The binder covers a surface made of one long helix, a neighbouring stretch of β-strand and the loops beside them. This surface belongs to a HicB-like antitoxin of toxin-antitoxin system domain-containing protein, and the sequence used may be just one domain of it.

Target sequence: MKYKYRILIEKDENGIYIASCPALQGCYSQGDTVDEALQNIKDAIQLHIEARQALGEPIPIEILIEEVEVVV

Starting design, a 93-residue minibinder: QRRYAGILADVRRDLDPSGRLLSVWMVASADPSDRVLEALARRIVREVLAEARRDHPDIRAVLIFFNIQRSSGERRNASISWINDAEPEFRLR

Predicted starting complex, target first:
């Protein structure tokens, strides 16, 4: 079964890319490039889903992520 | 910050709202071989579980993610999962 999640990518103060999956609490990764962080978070997501399935817990999906523009 | 086996430092922990799934992110200060890393991971996951269950007895899954900076400059990632008393599963990418 395929799951799709939106991923937030941030760059920290040391230039390291941090990927997070908002639908899955505690699901983070990092990398020296965006592609590395994305590849690493796929592995983290897979483990989170496997754990939830084994525990009989619902797998979060259908996260709506909106962009908001602010002018100052 | 907790250290494990002298070379792994736990930098982030997240317990999900159910209290049953613990996620841990660890950073390595050394570059062990794949076999050594797996052996450490299998020991560490049980230590983390026992430690965390003192405050959170309902934990039934522990996921640990390891980020290793190789001396070559290449970043390597590994994980170990313990779920429902099954044999822990180690993965190296």
């Amino acid at each position: 079964m395929k799951y799709k999640y939106r991923i937030l990518i941030e760059k920290d103060e040391n230039g390291i890319y941090i990927a997070s999956c908002p639908a899955l609490q505690g699901c983070y990764s990092q990398g020296d490039t965006v592609d590395e962080a994305l590849q690493n978070i796929k592995d983290a997501i897979q483990l989170h889903i496997e754990a939830r399935q084994a525990l009989g817990e619902p797998i979060p999906i259908e996260i709506l992520i909106e962009e908001v523009e602010v002018v100052v | 910050q907790r250290r494990y086996a002298g070379i792994l430092a736990d930098v982030r922990r997240d317990l999900d709202p159910s209290g049953r799934l613990l996620s841990v992110w660890m950073v390595a200060s050394a570059d062990p071989s794949d076999r050594v890393l797996e052996a450490l991971a299998r020991r560490i996951v049980r230590e983390v579980l026992a430690e965390a269950r003192r405050d959170h007895p309902d934990i039934r899954a522990v996921l640990i993610f390891f980020n290793i900076q190789r001396s070559s400059g290449e970043r390597r990632n590994a994980s170990i999962s313990w779920i429902n008393d099954a044999e822990p599963e180690f993965r190296l990418r």

Every structure and binding outcome here is computed, and none is measured. The target's helix runs through E36 to L55, its strand includes Y28 to Q30, and Q25, G26, D32 and E57 lie in loops. Each mutant is compared with the template, the best design so far. Substituted residues are always the binder's, and the partners they touch are the target's.

The first mutant combines A61K and R93V. A61, in strand 4, rests against L55, while R93, at the binder's C-terminus, touches Q39, hydrogen-bonds to N40 and forms a salt bridge with D43. The variant is thought to leave the binder far less able to bind. No reliable pose emerges, so the cause is uncertain: lysine may suit the hydrophobic L55 poorly, and valine cannot pair with D43.

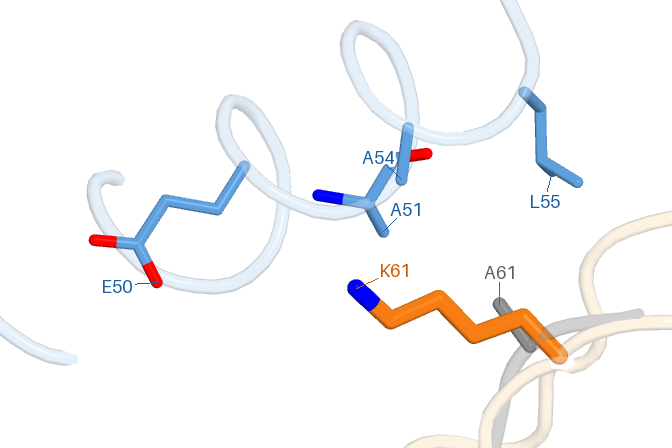
Close-up of A61K beside the target's A51, A54 and L55, with the old side chain gray, the new one orange and target residues blue. These views use one predicted model apiece and draw its polar contacts as dashes; a bond that most other predictions lack is treated as absent in the text.

A61H and L63F both alter strand 4, where A61 meets L55 and L63 lies against L47, H48 and A51. This mutant shows reduced predicted binding. Its placement on the target is uncertain, but either ring could crowd the helix.

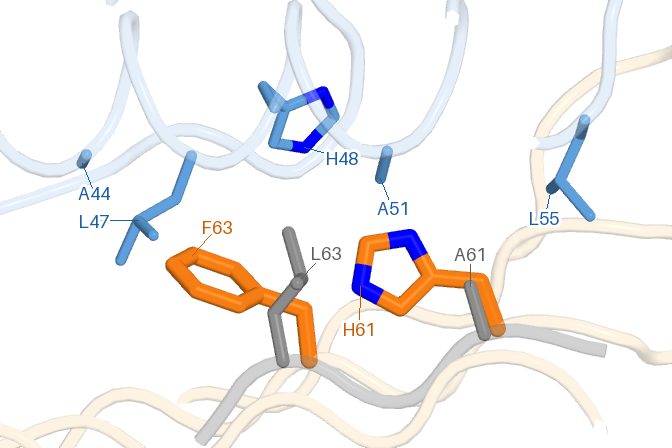
L63F and A61H near the target's L47, H48, A51 and L55.

N77A and R91Q replace a strand 5 asparagine that hydrogen-bonds to N40 and a strand 6 arginine that touches L47 and pairs with E50. Think of the pair as neutral for predicted binding. A77 only grazes N40 and Q91 holds no lasting contact, which suggests that the original polar interactions are dispensable in this template.

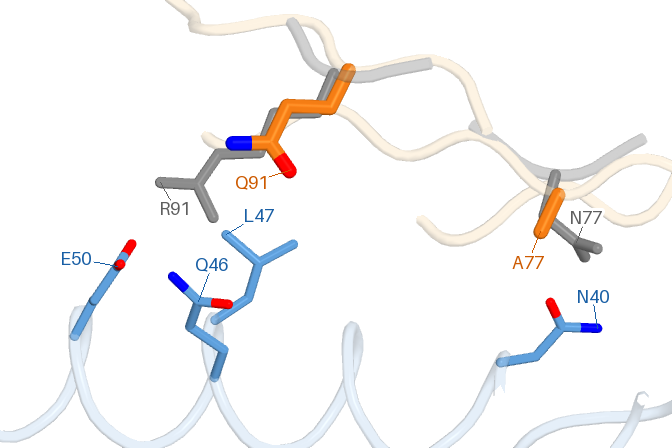
R91Q and N77A with the target's N40, L47 and E50.

P17K changes a loop residue that brushes Q25, and S79T a strand 5 residue that brushes L47. The mutant is expected to bind about as well as the template. K17 makes a backbone hydrogen bond to Q25 and T79 sits more closely against L47, but these additions bring no clear benefit.

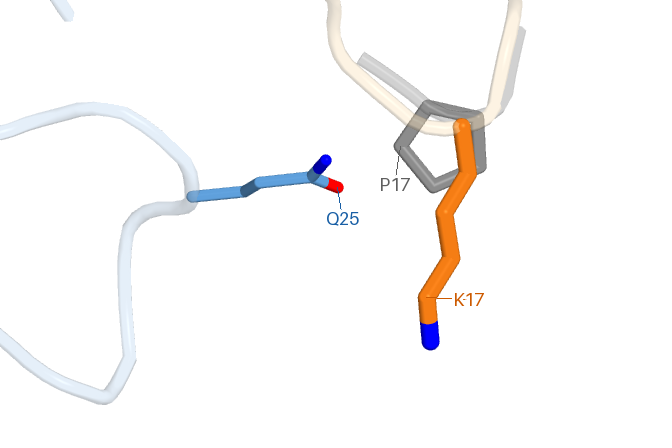
P17K next to the target's Q25.

L63F returns with I83A. L63 contacts L47, H48 and A51, and I83, in strand 5, also covers A51. Modelled binding is reduced, and no trustworthy pose results. Alanine may leave A51 poorly covered, although L63F appearing in a second setback also casts suspicion on the phenylalanine.

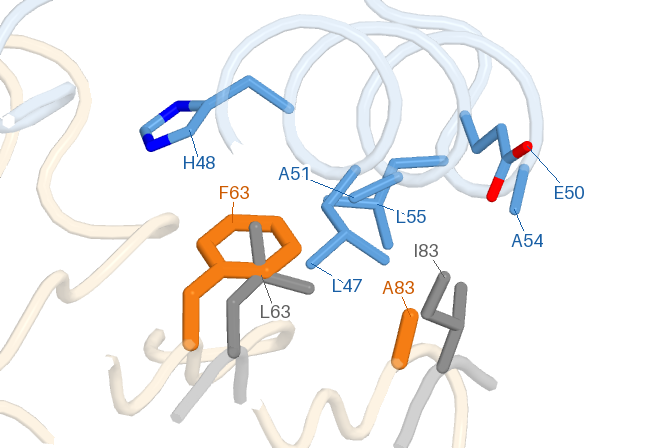
L63F and I83A around the target's L47, H48 and A51.

D16L removes a loop aspartate that pairs with R52 but sits near the like-charged E57. L21K, in strand 3, replaces a leucine lying on A51 and R52. Together they count as neutral in the prediction. L16 settles against Q25, R52 and E57, while K21 hydrogen-bonds to H48 and the binder's S23 loses its bond to that histidine. K21 also puts positive charge beside R52, so gains and losses may cancel.

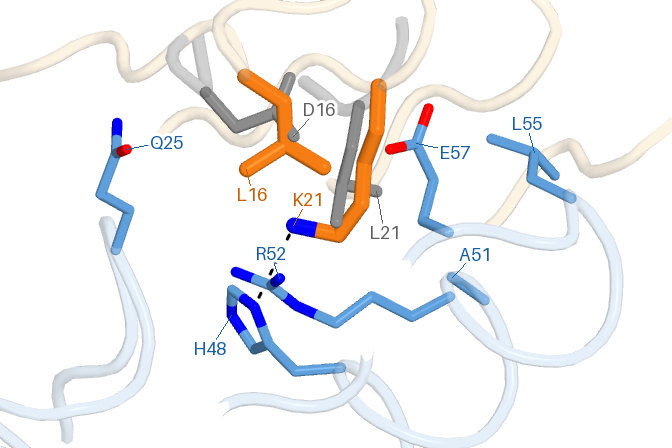
L21K and D16L among the target's Q25, H48, A51, R52 and E57.

L63K and R91L change the leucine facing L47, H48 and A51 and the arginine paired with E50. The variant is predicted to be far less able to bind, and cannot be placed with confidence. Since R91Q gave up the E50 salt bridge without evident cost, the likelier problem is lysine's charge on a largely hydrophobic patch.

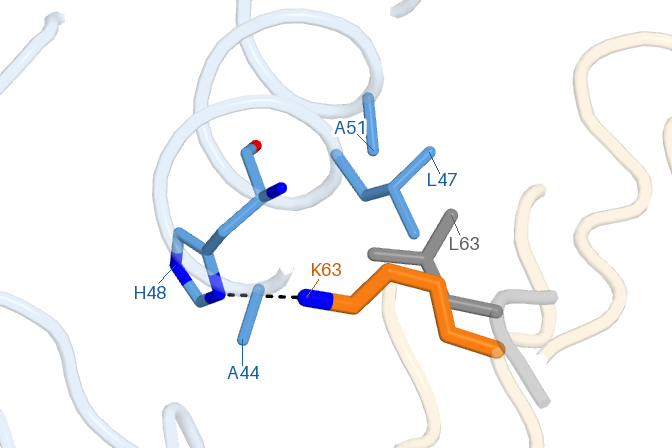
L63K facing the target's A44, L47, H48 and A51.

L63W enlarges the same helix-facing leucine, and N67D puts a charge on a strand 4 position that touches Q30. This mutant shows reduced binding in the models, with no dependable pose. Tryptophan may be too large here, but the aspartate could share the blame.

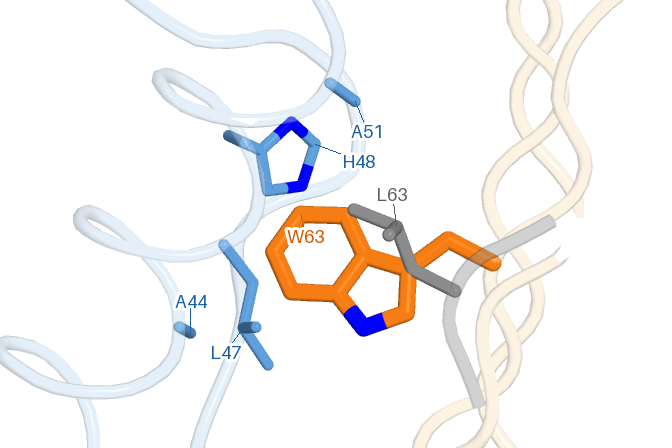
L63W facing the target's A44, L47, H48 and A51.

L21I reshapes the side chain on A51 and R52, and R75N replaces a loop arginine salt-bridged to D32. Think of this pair as a predicted upgrade, and it becomes the template. I21 keeps both contacts and reaches L55, while N75 hydrogen-bonds to D32 and E36. The binder's N67 also gains a bond to E36, though its D16 parts from R52 and its A61 from L55. Either the new hydrophobic fit or the polar network could account for the gain.

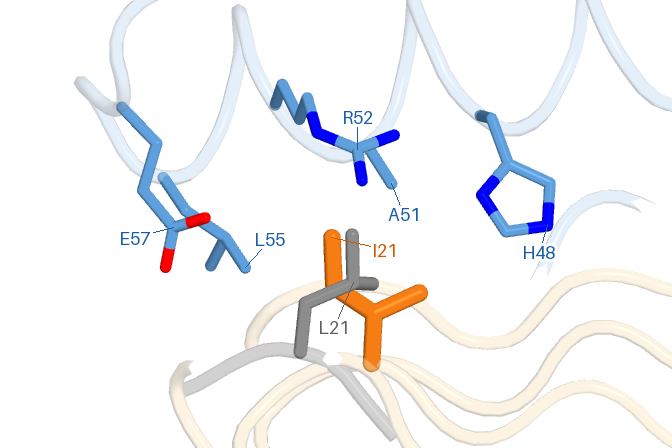
L21I beside the target's A51, R52 and L55.

F65V shrinks a strand 4 residue lying on A44 and L47, and E74D shortens a loop residue with no stable target contact. The mutant is predicted to bind far better and takes over as the template. V65 touches only A44, and D74 still makes no lasting contact. Elsewhere the binder's R12 hydrogen-bonds to Y28, its S23 meets G26 and its W25 reaches I18, while bonds to H48 and E36 disappear. The smaller valine may let the sheet seat better, although its effect is not separated from that of E74D.

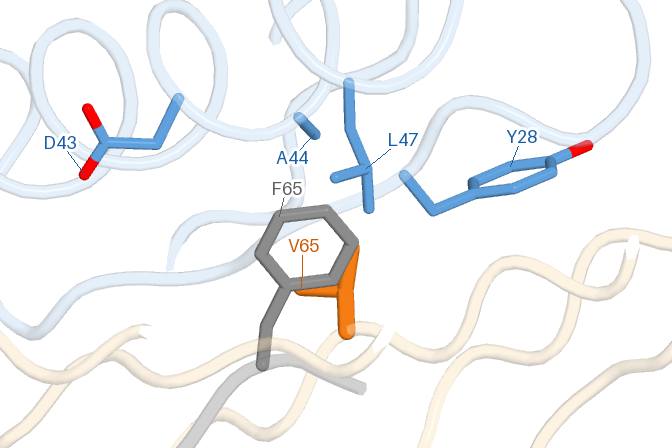
F65V near the target's Y28, A44 and L47.

N67D comes next with R91Y. N67 now hydrogen-bonds to S29 and the backbone of Q30, and R91 pairs with E50. Predicted binding is sharply reduced. D67 keeps those hydrogen bonds, Y91 finds no steady partner, and the binder's N75 trades its D32 bond for a backbone bond to E36. The contacts do not fully explain the drop, but a more negative binder may suit this acidic surface poorly.

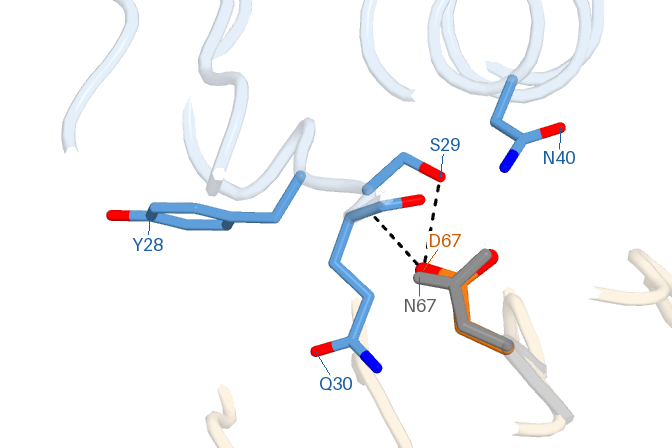
N67D alongside the target's Y28, S29 and Q30.

N67S shortens that same asparagine, and Q69F replaces a strand 4 glutamine that hydrogen-bonds to D32. The pair amounts to a large predicted downgrade. S67 merely touches Q30, while F69 spreads across I16, Q30, G31 and D32. The added packing apparently cannot make up for the lost hydrogen bonds.

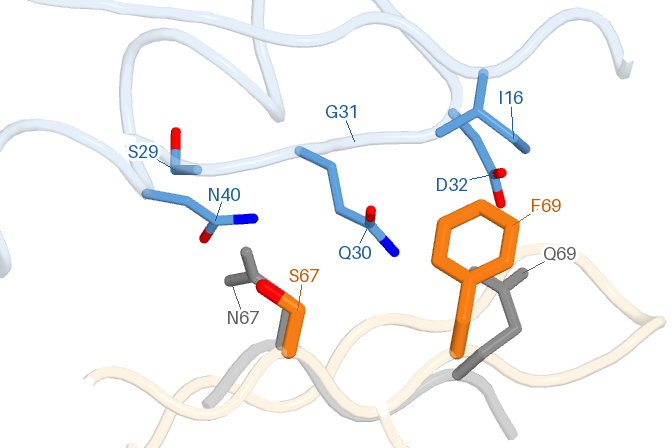
Q69F and N67S with the target's I16, S29, Q30 and D32.

L15P alters a strand 2 residue whose backbone hydrogen-bonds to Q25, and R20K a loop arginine that lies against E57 and pairs with it. The variant is thought to be less able to bind. K20 keeps the salt bridge without the packing, and P15 hardly reaches Q25. Proline has no backbone NH and disrupts strands, which may explain the missing bond.

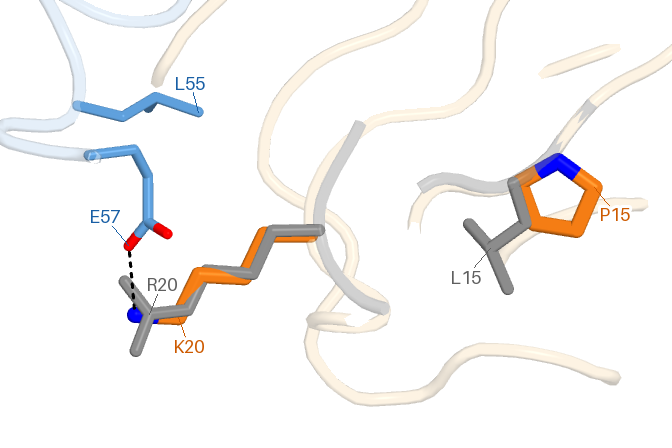
R20K and L15P, with the target's L55 and E57.

I64V trims a strand 4 residue that only skims L47, and R93K replaces the arginine engaging N40 and D43. The mutant shows improved predicted binding and is the new template. V64 still only skims L47. K93 keeps just the D43 salt bridge, while the binder's N77 gains a hydrogen bond to N40. Lysine may leave room for that bond, or V64 may act through the binder's fold.

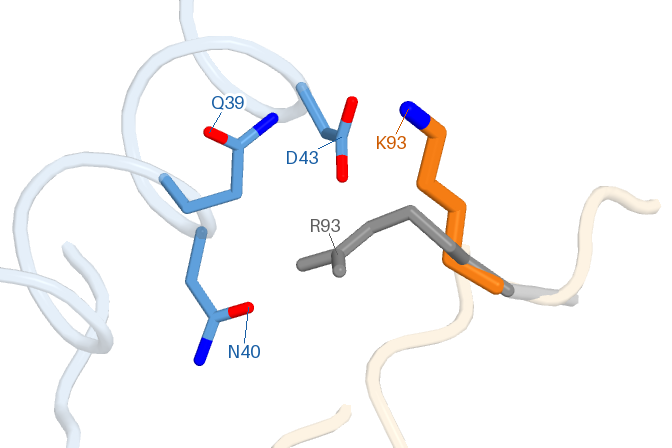
R93K near the target's Q39, N40 and D43.

L15P is now paired with K93R, changing the residue backbone-bonded to Q25 and the lysine paired with D43. Think of this as a large downgrade to computed binding. R93 recovers its earlier contacts and the binder's Q69 bonds to D32, but P15 again loses the Q25 bond and the binder's N67 lets go of S29. Arginine served in earlier templates, so proline is the stronger suspect, though the reversion may add to the loss.

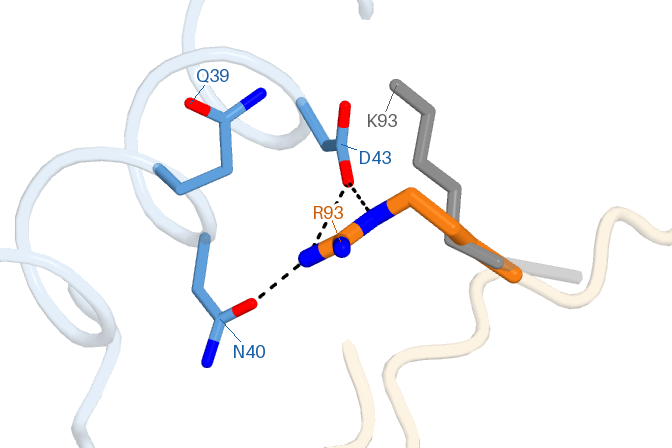
K93R near the target's Q39, N40 and D43.

R20H replaces the arginine that pairs with E57 and hydrogen-bonds to the L55 backbone. W25V shrinks a strand 3 tryptophan covering I18, Y28, S29 and Q30. The variant is expected to be far less able to bind. H20 hydrogen-bonds to E57 without a salt bridge, V25 scarcely reaches Y28 and Q30, and the binder's L15 and N67 lose their bonds to Q25 and S29. Removing the broad ring probably unsettles this side of the interface, with R20H possibly contributing.

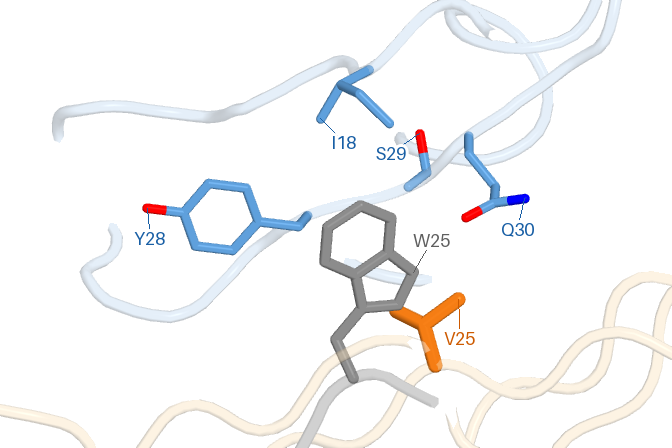
W25V opposite the target's I18, Y28, S29 and Q30.

R20L and I83E change the arginine holding L55 and E57 and the isoleucine covering A51. Modelled binding falls steeply, and no credible pose remains. Leucine cannot pair with E57, and glutamate would bring negative charge to a hydrophobic spot near E50, so either could be responsible.

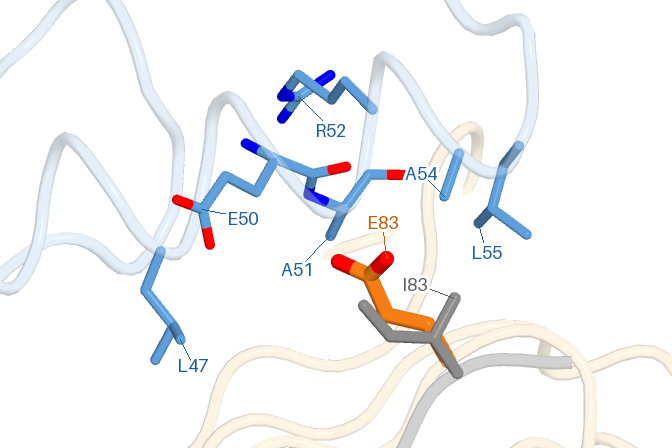
I83E, laid onto the template's pose, near the target's E50, A51 and A54.

L15W and K93S revisit the backbone link to Q25 and the salt bridge to D43. The combination is a large predicted downgrade. W15 makes little contact with Q25, S93 offers D43 only a hydrogen bond, and the binder's N67 loses S29. Tryptophan has a backbone NH, so the side chain at position 15 may matter for positioning the strand. The lost charge at 93 could also hurt.

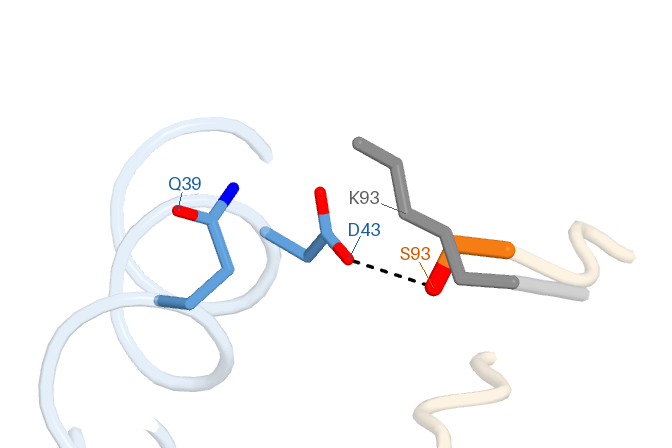
K93S beside the target's Q39 and D43.

L15F and P17F replace the leucine bonded to Q25 and the loop proline that grazes it. The mutant is predicted to be far less able to bind. F17 lies against Q25, but F15 loses the backbone bond, and the binder's N67 and N77 lose theirs to S29 and D43. This again suggests that leucine helps hold strand 2 in place.

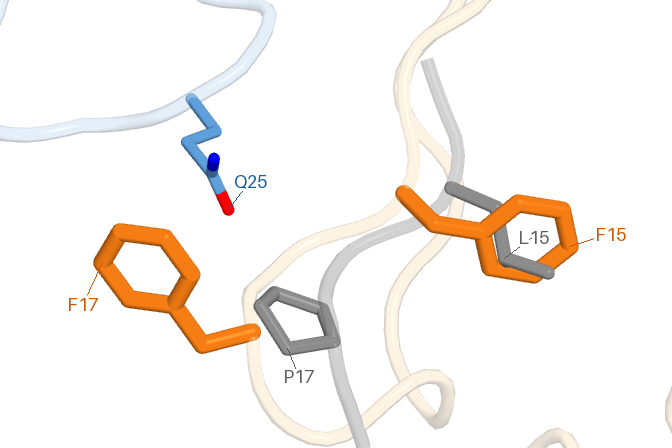
P17F and L15F around the target's Q25.

The best design overall is the template carrying L21I, I64V, F65V, E74D, R75N and R93K. It is predicted to bind far better than the starting design, with a confidently modelled interface.

Final sequence: QRRYAGILADVRRDLDPSGRILSVWMVASADPSDRVLEALARRIVREVLAEARRDHPDIRAVLVVFNIQRSSGDNRNASISWINDAEPEFRLK

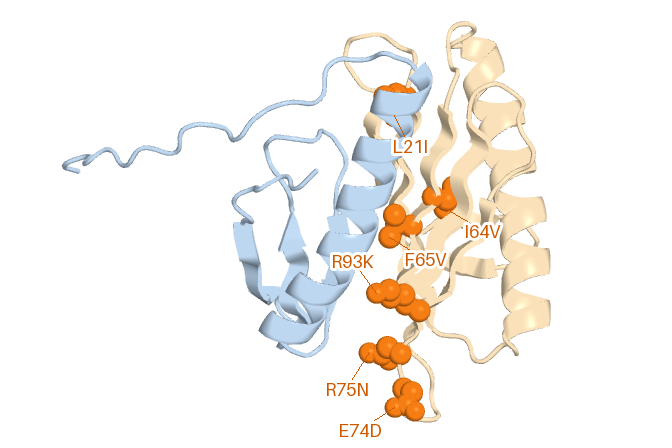
The whole final complex, with the target pale blue, the binder pale orange and side chains that differ from the start as orange spheres.

The predictions favor modest hydrophobic side chains along the target's helix: the binder's L63 on L47, H48 and A51, V65 on A44, I83 on A51, and I21 on R52 and L55. Over the target's strand they favor the broad ring of W25 and the hydrogen bonds of N67, with L15 maintaining the backbone link to the target's Q25. Around the rim, the preferred arrangement sets the binder's R20 against E57, K93 against D43 and N75 beside D32. Its R91 and N77 look more negotiable, at least in the starting design.

The models argue against aromatics or lysine at binder position 63, large polar residues at 61, proline or aromatics at 15, acids at 67 or 83, and shrinking W25 or I83. Every substitution was made alongside another, so these preferences are inferences, best supported at positions 15 and 63, where several different replacements accompany weaker predicted binding.